The target was a phosphopantetheine-binding protein from Mycolicibacterium: MRGSEPPRLGSWALAAEPTVAQPVSEPDSSGDAYCPPATLIEQIVASIYAEVLGVDRVGVEESFFDSGGDSISAMRAIAAINAALDVELTVLTLFESPSVRSLAQQLENTPAQ

The starting binder was an antibody Fv: VH: EVKLQQSGAELVKPGASVKLSCTASGFPDQNYFIHWVKQRPGQGLEWIGRILVRFSSTKYDPKFQGKATITVDMYSNIAYLRLTSLTSEDTAVYYCGRVGSEGYIDLWGAGTTVTVSS VL: DIELTQSPSSVPVTLGESVSISCRSSTSLLYNDGYNQLYWFLQRPGQSPQLLIYYASNRFSGVSDRFSGSGSGTDFTLRISRVEAGDFGVYYCLQMLDLPLTFGSGTKLEIK

Structure prediction before any mutation:
């Protein structure tokens, strides 16, 4: 586990097949400090973001798109989140709430049906 | 304090169904997993499946599909394991375990013994 | 399914001795974040399992430093220094990398 950050979830929490490791791109983080996931839903979303973007980790305040995401990777991230959580987000949700924290807040605050 | 309280022992006949409960207390929200694990007498641990409580999102070992159904009442924080078409092979202790934000099973119930007897 | 092979299946031990328990995985448990998705549990007689080690080598809160985990990829070891009476029971490894989650077959630690 890196420093004091919470443990990263294994792929058992994710629906996607394990991805072959990609060369790690340098994070395109505009933040001065990494903010690790604090909740289970943040952990799941952060893990999916990191896998889709091919990076070691994603801080919860970082925008998906500032971290190297594009429309295609956003669709992959949404598909993975929907499969992992059995929810029906659209890619618009990610555009409107692009950070791990903001997306997780939408998920954590949505009433169960 | 955080606890998992499991329902009491069950003595059931072959062919019947049983519904076991696992009550999570001391957690302020529904963002956690409940895992179910089977242990036959004198044998090891077998993972059955898990549910993400908030979304009722389940995954099962294929060996238990059709045998086991995991559900949850997220407002009461009670997870259930329903076992159907019981046979002597279903005689076991059934444990629930919780995964929160730490990402591993660090809290277990005491187990529920199910005995299938003709 | 990922198979976990534990050895030995049982080991008689005298109080105060040290012992090592092996867990071998049919595939690498090293996840793409650099952490091994392997966990060690102790089940004392008549009790539910309790977590000892997470991510192959990290001791869970309150676990004695007499327990240490090591290994990476496919080969993992749990070491118990100076065995005490409370250490007897069955030790299981668990992988949490892929579905279905799978346990090793167990290693019984018993009084010699």
């Amino acid at each position: 586990m890196r420093g004091s950050e919470p443990p990263r979830l294994g792929s058992w929490a994710l629906a996607a097949e394990p991805t072959v490791a990609q060369p790690v791109s340098e994070p395109d983080s505009s933040g001065d400090a990494y903010c690790p996931p604090a909740t289970l839903i943040e952990q799941i979303v952060a893990s999916i973001y990191a896998e889709v973007l091919g990076v070691d980790r994603v801080g919860v305040e970082e925008s998906f798109f500032d971290s190297g995401g594009d429309s295609i990777s956003a669709m992959r991230a949404i598909a993975a989140i929907n499969a992992a959580l059995d929810v029906e987000l659209t890619v618009l949700t990610l555009f409107e709430s692009p950070s791990v924290r903001s997306l997780a807040q939408q998920l954590e605050n949505t009433p169960a049906q | 304090e955080v606890k998992l309280q499991q329902s009491g022992a069950e003595l059931v006949k072959p062919g019947a169904s049983v519904k076991l409960s696992c009550t999570a207390s001391g957690f302020p929200d529904q963002n956690y997993f409940i895992h179910w694990v089977k242990q036959r007498p004198g044998q090891g641990l077998e993972w059955i499946g898990r549910i993400l409580v908030r979304f009722s999102s389940t995954k099962y070992d294929p060996k238990f599909q059709g045998k086991a159904t995991i559900t949850v009442d997220m407002y009461s924080n009670i997870a259930y394991l329903r076992l159907t078409s019981l046979t002597s092979e279903d005689t076991a202790v059934y444990y629930c375990g919780r995964v929160g934000s730490e990402g591993y099973i660090d809290l277990w119930g005491a187990g529920t013994t199910v005995t299938v007897s003709s | 399914d990922i198979e976990l092979t534990q050895s030995p299946s049982s080991v008689p031990v005298t109080l105060g001795e040290s012992v090592s328990i092996s867990c071998r995985s049919s595939t690498s448990l090293l996840y793409n974040d650099g952490y091994n998705q392997l966990y060690w549990f102790l089940q004392r007689p008549g009790q539910s399992p309790q977590l000892l080690i997470y991510y192959a080598s990290n001791r869970f809160s309150g676990v004695s430093d007499r327990f240490s985990g090591s290994g990476s990829g496919t080969d993992f070891t749990l070491r118990i220094s100076r065995v005490e009476a409370g250490d007897f029971g069955v030790y299981y490894c668990l992988q949490m990398l892929d579905l279905p989650l799978t346990f090793g077959s167990g290693t019984k630690l018993e009084i010699k």

Every structure and every effect on binding described here came from computation, not from an experiment.

The first design made two changes, L:L97T and L:L101Y (H: and L: mark the heavy and light chains, target residues have no prefix, and each chain is numbered sequentially). Carrying them, the antibody was predicted to bind far more weakly than the starting design, our initial template. L:Leu97 had hydrogen-bonded to Ser11 through its backbone, and L:Leu101 had rested against Trp12. A tyrosine may have crowded that tryptophan, but there was no reliable model of the complex to check.

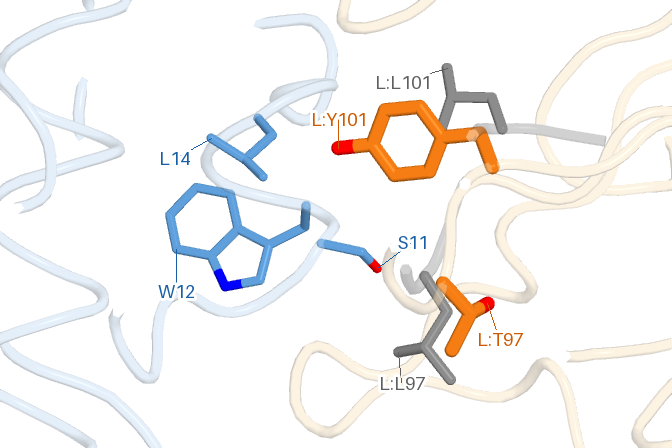
L:L97T and L:L101Y beside Ser11, Trp12 and Leu14, with old side chains gray, new ones orange and target residues blue. Dashes in these pictures mark polar contacts in a single prediction; some don't hold up in repeat predictions, and the text doesn't count them.

L:Y55I with L:D98P produced far looser predicted binding than the template. L:Tyr55 had lain against Pro7, while L:Asp98 had hydrogen-bonded to Ser11 and touched Pro18. A proline side chain cannot make that bond, which may have mattered, though the variant could not be placed with confidence.

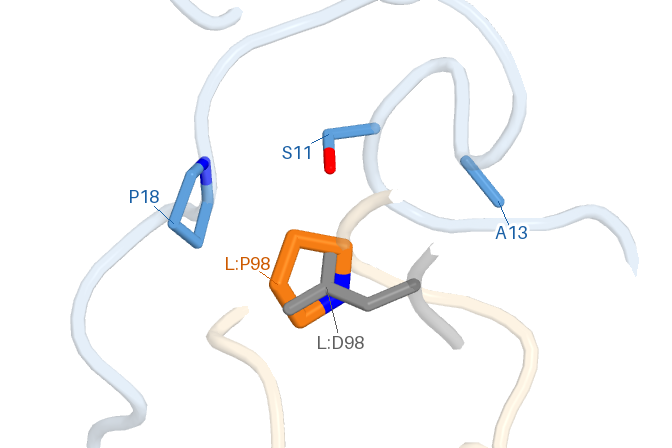
L:D98P with Ser11, Ala13 and Pro18.

H:S101D and H:E102S left the modelled hold on the target tighter, and this design became the template. H:Ser101 had simply leaned on Thr39 and Leu40. The aspartate kept the Thr39 contact, hydrogen-bonded to the Leu40 backbone and used its own backbone to bond to Gln43. Leu40 begins a helix, where exposed amide groups often suit a carboxylate. H:Ser102 only grazed Gln43, but its contribution could not be separated.

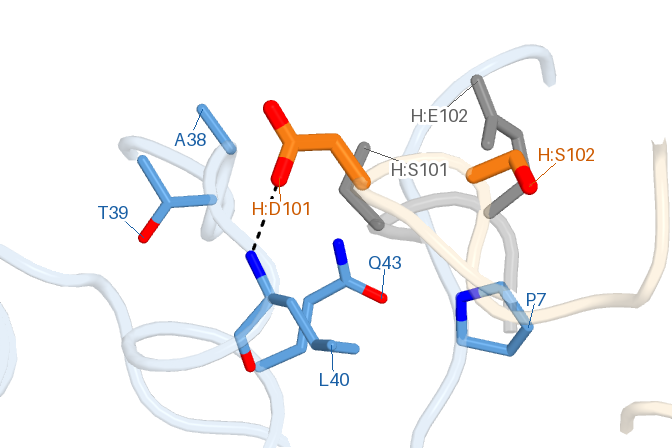
H:S101D and H:E102S near Thr39, Leu40 and Gln43.

The computed effect of H:D101H with L:Y35V was roughly neutral, so the template stayed. The histidine gave up both hydrogen bonds and merely brushed Pro7, Ala38 and Thr39. L:Val35 packed against Arg8, whereas the tyrosine had touched Pro7 and bonded to the Arg2 backbone. The contacts did not explain why losing those bonds cost so little.

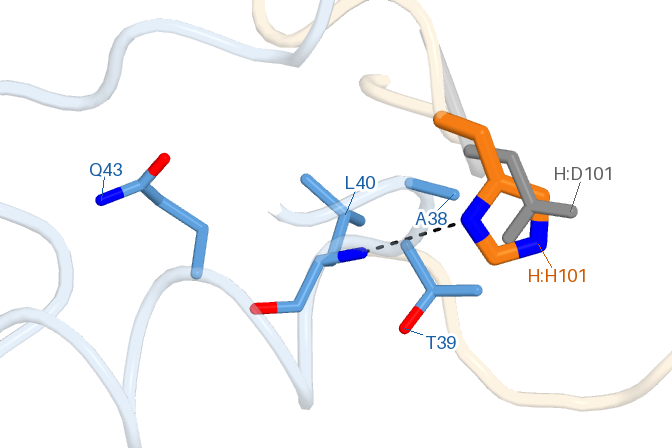
H:D101H beside Ala38, Thr39, Leu40 and Gln43.

The variant with L:Y55I and L:M96I was a weaker predicted binder than the template. The isoleucines still touched Pro7 and Trp12, respectively, but the backbone hydrogen bond from L:Met96 to Trp12 vanished, as did bonds from L:Leu97 and L:Asp98 to Ser11. Isoleucine branches close to the backbone and may have distorted this stretch of CDR-L3.

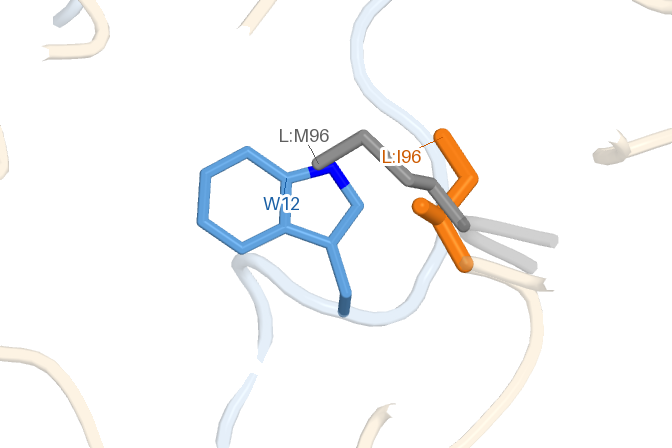
L:M96I next to Trp12.

The set H:F33L, H:H35Y, H:K59L and L:Y31D underperformed the template by a wide margin in the prediction. H:Leu33 kept Trp12 and Leu40 but lost Ala13 and Ile44, and the other three new residues made no lasting contact. The antibody shifted, and Trp12 lost its contacts with H:His35, H:Arg50 and H:Val99, suggesting that the pocket around it had opened.

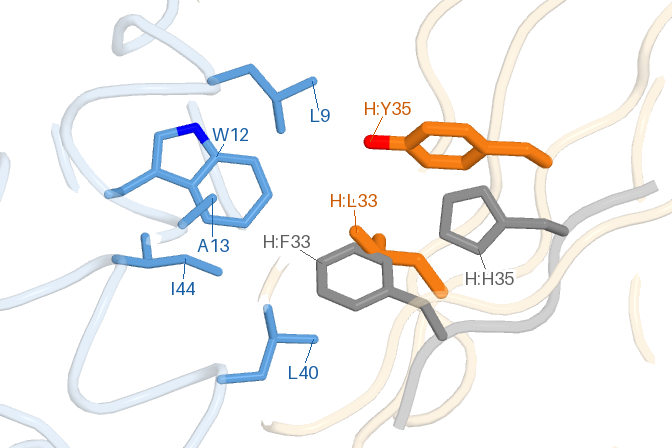
H:F33L and H:H35Y with Trp12, Ala13, Leu40 and Ile44.

Carrying H:S57I and H:K59S in CDR-H2, the antibody was expected to bind far more weakly than the template. H:Ser57 had hydrogen-bonded to Asp86 and the Ala84 backbone, while H:Lys59 had scarcely reached Ala15. Losing the serine hydroxyl was a plausible cause, but no trustworthy arrangement of the complex emerged.

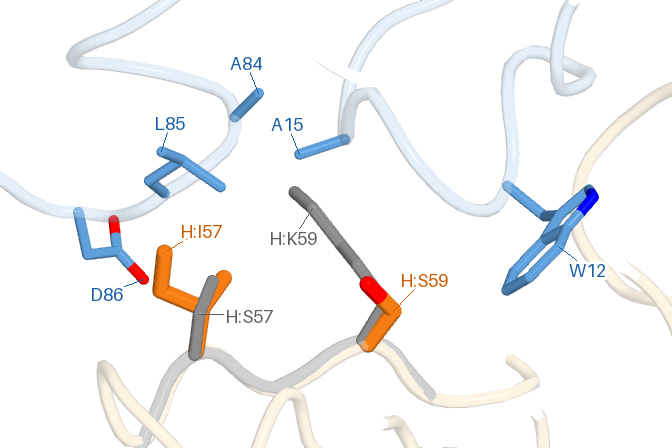
H:S57I and H:K59S laid onto the template's pose, near Ala15, Ala84, Leu85 and Asp86.

Together, L:Q37E, L:Y55L, L:M96K and L:L97I produced far looser computed binding. The original residues had lined the target from Pro7 to Trp12, and their replacements could not be located reliably. One possible problem was a charged lysine where methionine had covered the tryptophan ring.

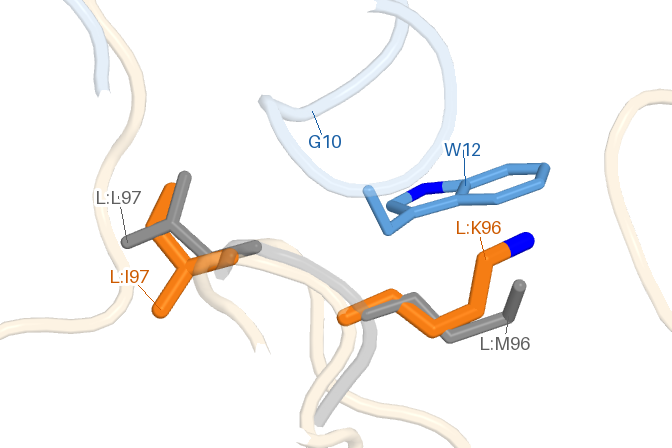
L:M96K and L:L97I laid onto the template's pose, beside Gly10 and Trp12.

H:T58N and H:D101E left the predicted hold looser than the template's. H:Asn58 skimmed Asp86, just as the threonine had. H:Glu101 kept Thr39 and Gln43 but lost the bond to the Leu40 backbone. Its extra carbon may have misplaced the charge, although the histidine design had lost that same bond without a net penalty.

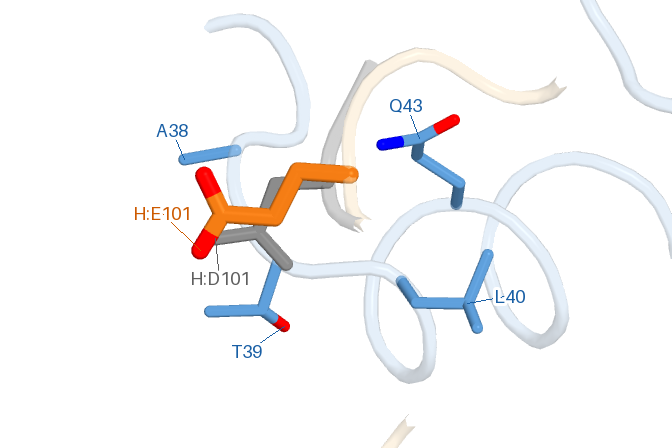
H:D101E with Ala38, Thr39, Leu40 and Gln43.

The effect of H:V99T and L:N32S on predicted binding was positive, and both entered the template. Threonine packed against Trp12 as valine had, and serine hydrogen-bonded to Arg8 as asparagine had. L:Leu97 even lost one bond to Ser11, so the contacts offered no clear reason for the gain.

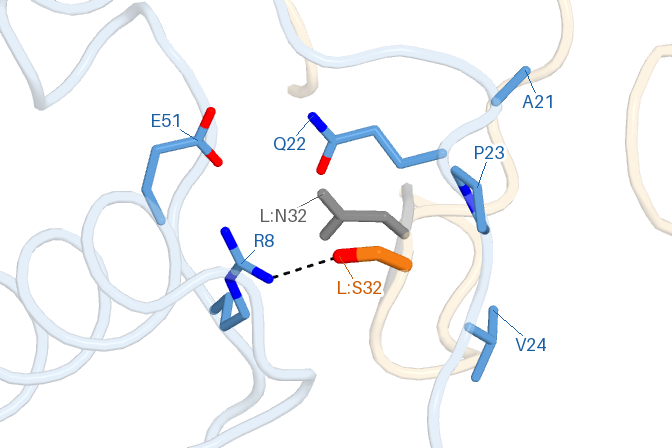
L:N32S with Arg8, Ala21 to Val24, and Glu51.

The design combining H:S56G, H:D101N, H:G103Y and L:D98R was modelled as a far weaker binder than the template. H:Asn101 kept the Leu40 bond, and H:Tyr103 reached Pro6, Pro7, Leu9, Leu40 and Gln43, where glycine had hardly made contact. However, H:Ser57 lost its bonds to Ala84 and Asp86, and L:Arg98 did not reproduce the aspartate's bond to Ser11. The added packing apparently could not compensate.

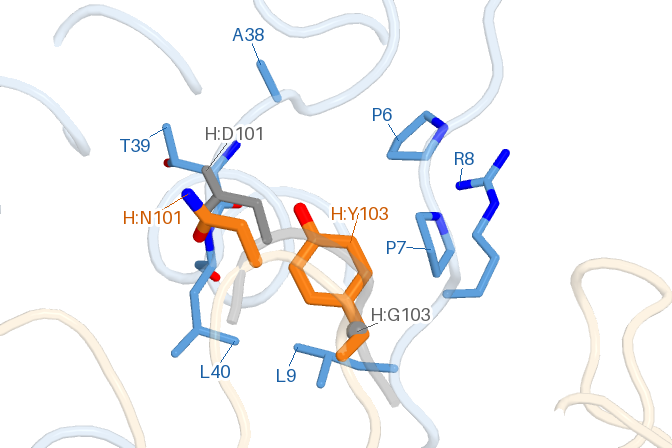
H:G103Y and H:D101N among Pro6, Pro7, Leu9, Thr39 and Leu40.

The set H:R54F, H:D101Y, L:Y31S and L:Y55L fell far short of the template in predicted binding. H:Arg54 had bonded to the backbones of Glu108 and Thr110, whereas phenylalanine only lay against Glu108 and Pro111. H:Tyr101 traded the Leu40 and Gln43 bonds for one to Pro37, and L:Ser31 lost the tyrosine's contacts with Arg8 and Thr19. Any of these losses could have contributed.

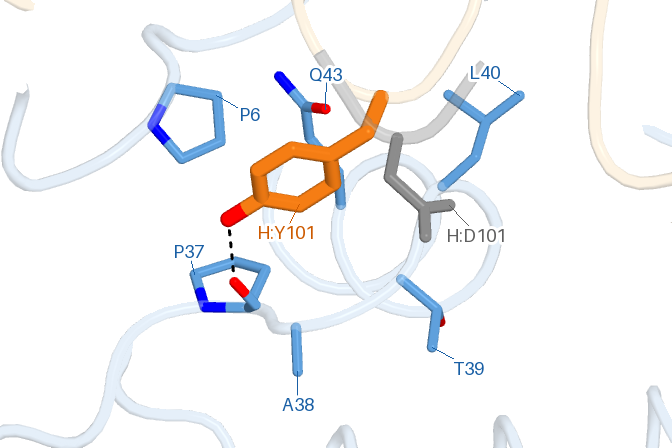
H:D101Y near Pro6, Pro37, Thr39, Leu40 and Gln43.

Carrying H:F33Y and L:L101P, the antibody was predicted to bind more strongly, and it became the template. H:Tyr33 retained the phenylalanine's contacts with Trp12, Ala13, Leu40 and Ile44, and L:Pro101 still met Trp12. With the partners unchanged, the cause was unclear, though proline might have stiffened CDR-L3.

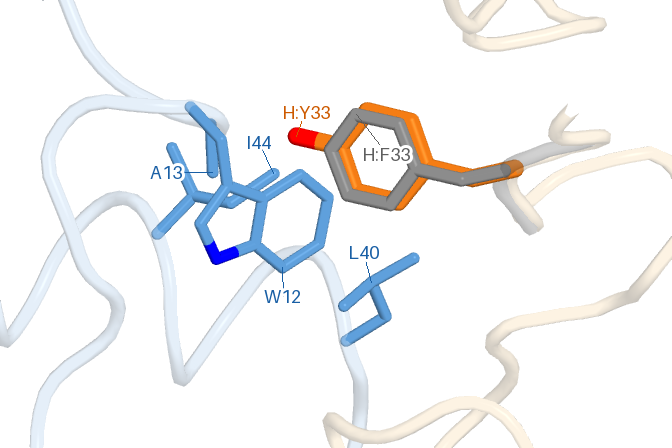
H:F33Y beside Trp12, Ala13, Leu40 and Ile44.

H:Q30L, H:G100A, L:Q37L and L:L99F produced tighter computed binding, and all four joined the template. L:Phe99 kept the leucine's contacts and added packing against Ser11, while L:Leu37 rested on Arg8 instead of bonding to its backbone. H:Leu30 and H:Ala100 only brushed Ala112 and Leu40. The antibody shifted, so that H:Lys59 gained Ser11 and Trp12 and H:Asn31 bonded to Glu108, while contacts with Ile41, Ile44 and Ala84 were lost. The gain may have come from this resettling as a whole.

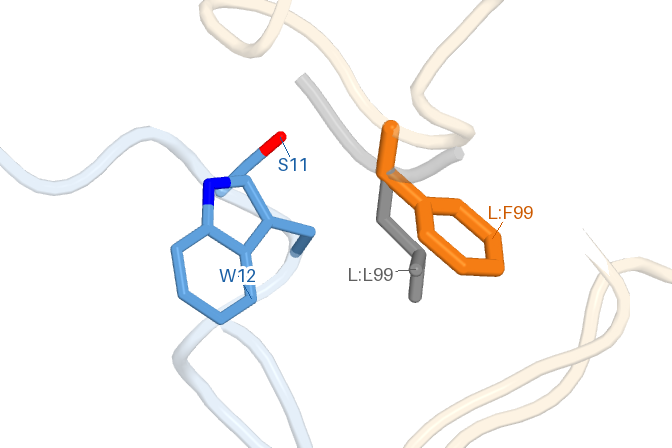
L:L99F with Ser11 and Trp12.

The predicted effect of H:Y32L with L:D33E was strongly negative. H:Tyr32 had only grazed Leu40, but L:Asp33 had formed a salt bridge with Arg8. The longer acid may have fitted poorly, or the tyrosine may have supported CDR-H1; without a dependable model of the complex, both remained guesses.

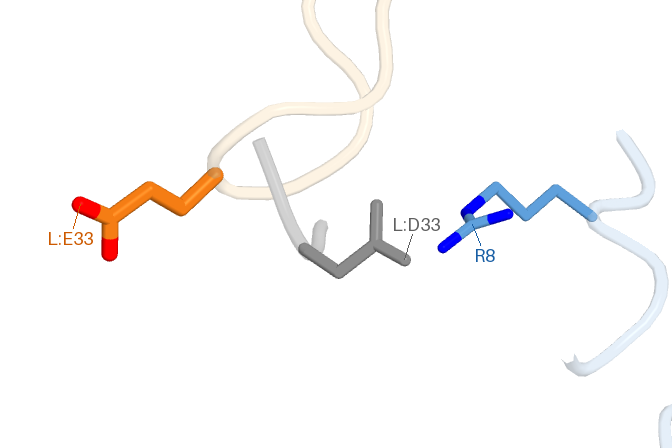
L:D33E laid onto the template's pose, beside Arg8.

The best design therefore carried H:Q30L, H:F33Y, H:V99T, H:G100A, H:S101D and H:E102S, together with L:N32S, L:Q37L, L:L99F and L:L101P. Its interface was modelled with confidence, and it was predicted to bind far better than the starting antibody.

Its sequence was: VH: EVKLQQSGAELVKPGASVKLSCTASGFPDLNYYIHWVKQRPGQGLEWIGRILVRFSSTKYDPKFQGKATITVDMYSNIAYLRLTSLTSEDTAVYYCGRTADSGYIDLWGAGTTVTVSS VL: DIELTQSPSSVPVTLGESVSISCRSSTSLLYSDGYNLLYWFLQRPGQSPQLLIYYASNRFSGVSDRFSGSGSGTDFTLRISRVEAGDFGVYYCLQMLDFPPTFGSGTKLEIK

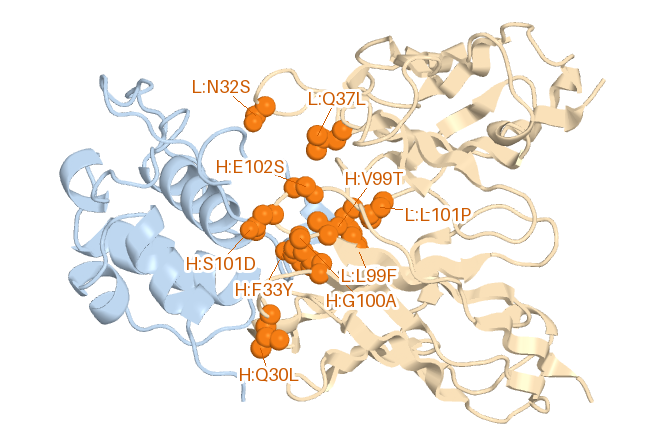
The final complex, with the target pale blue, the binder pale orange and side chains that differ from the start as orange spheres.

So what did this target want? Above all, the predictions favored a snug enclosure for Trp12: an aromatic ring at H:33, histidine at H:35, a compact residue at H:99, and hydrophobic side chains at L:96, L:99 and L:101, with the CDR-L3 backbone free to bond to Ser11 and Trp12. Nearby, they favored surrounding Arg8 with light-chain tyrosines, L:Leu37 and the short acid L:Asp33.

Elsewhere, the favored designs had aspartate at H:101 for the start of the Leu40 helix, arginine at H:54 for the Glu108 and Thr110 backbones, and serine at H:57 for Asp86. H:Phe55, which was never varied, covered Leu85, Val87 and Leu107.

The predictions went against designs that put tyrosine at H:35 or L:101, replaced L:Met96 with a branched or charged residue, removed L:Asp98 or L:Tyr55, or made H:54 or H:57 hydrophobic. Because every design combined changes, these were preferences among combinations, and no single change was shown to be responsible.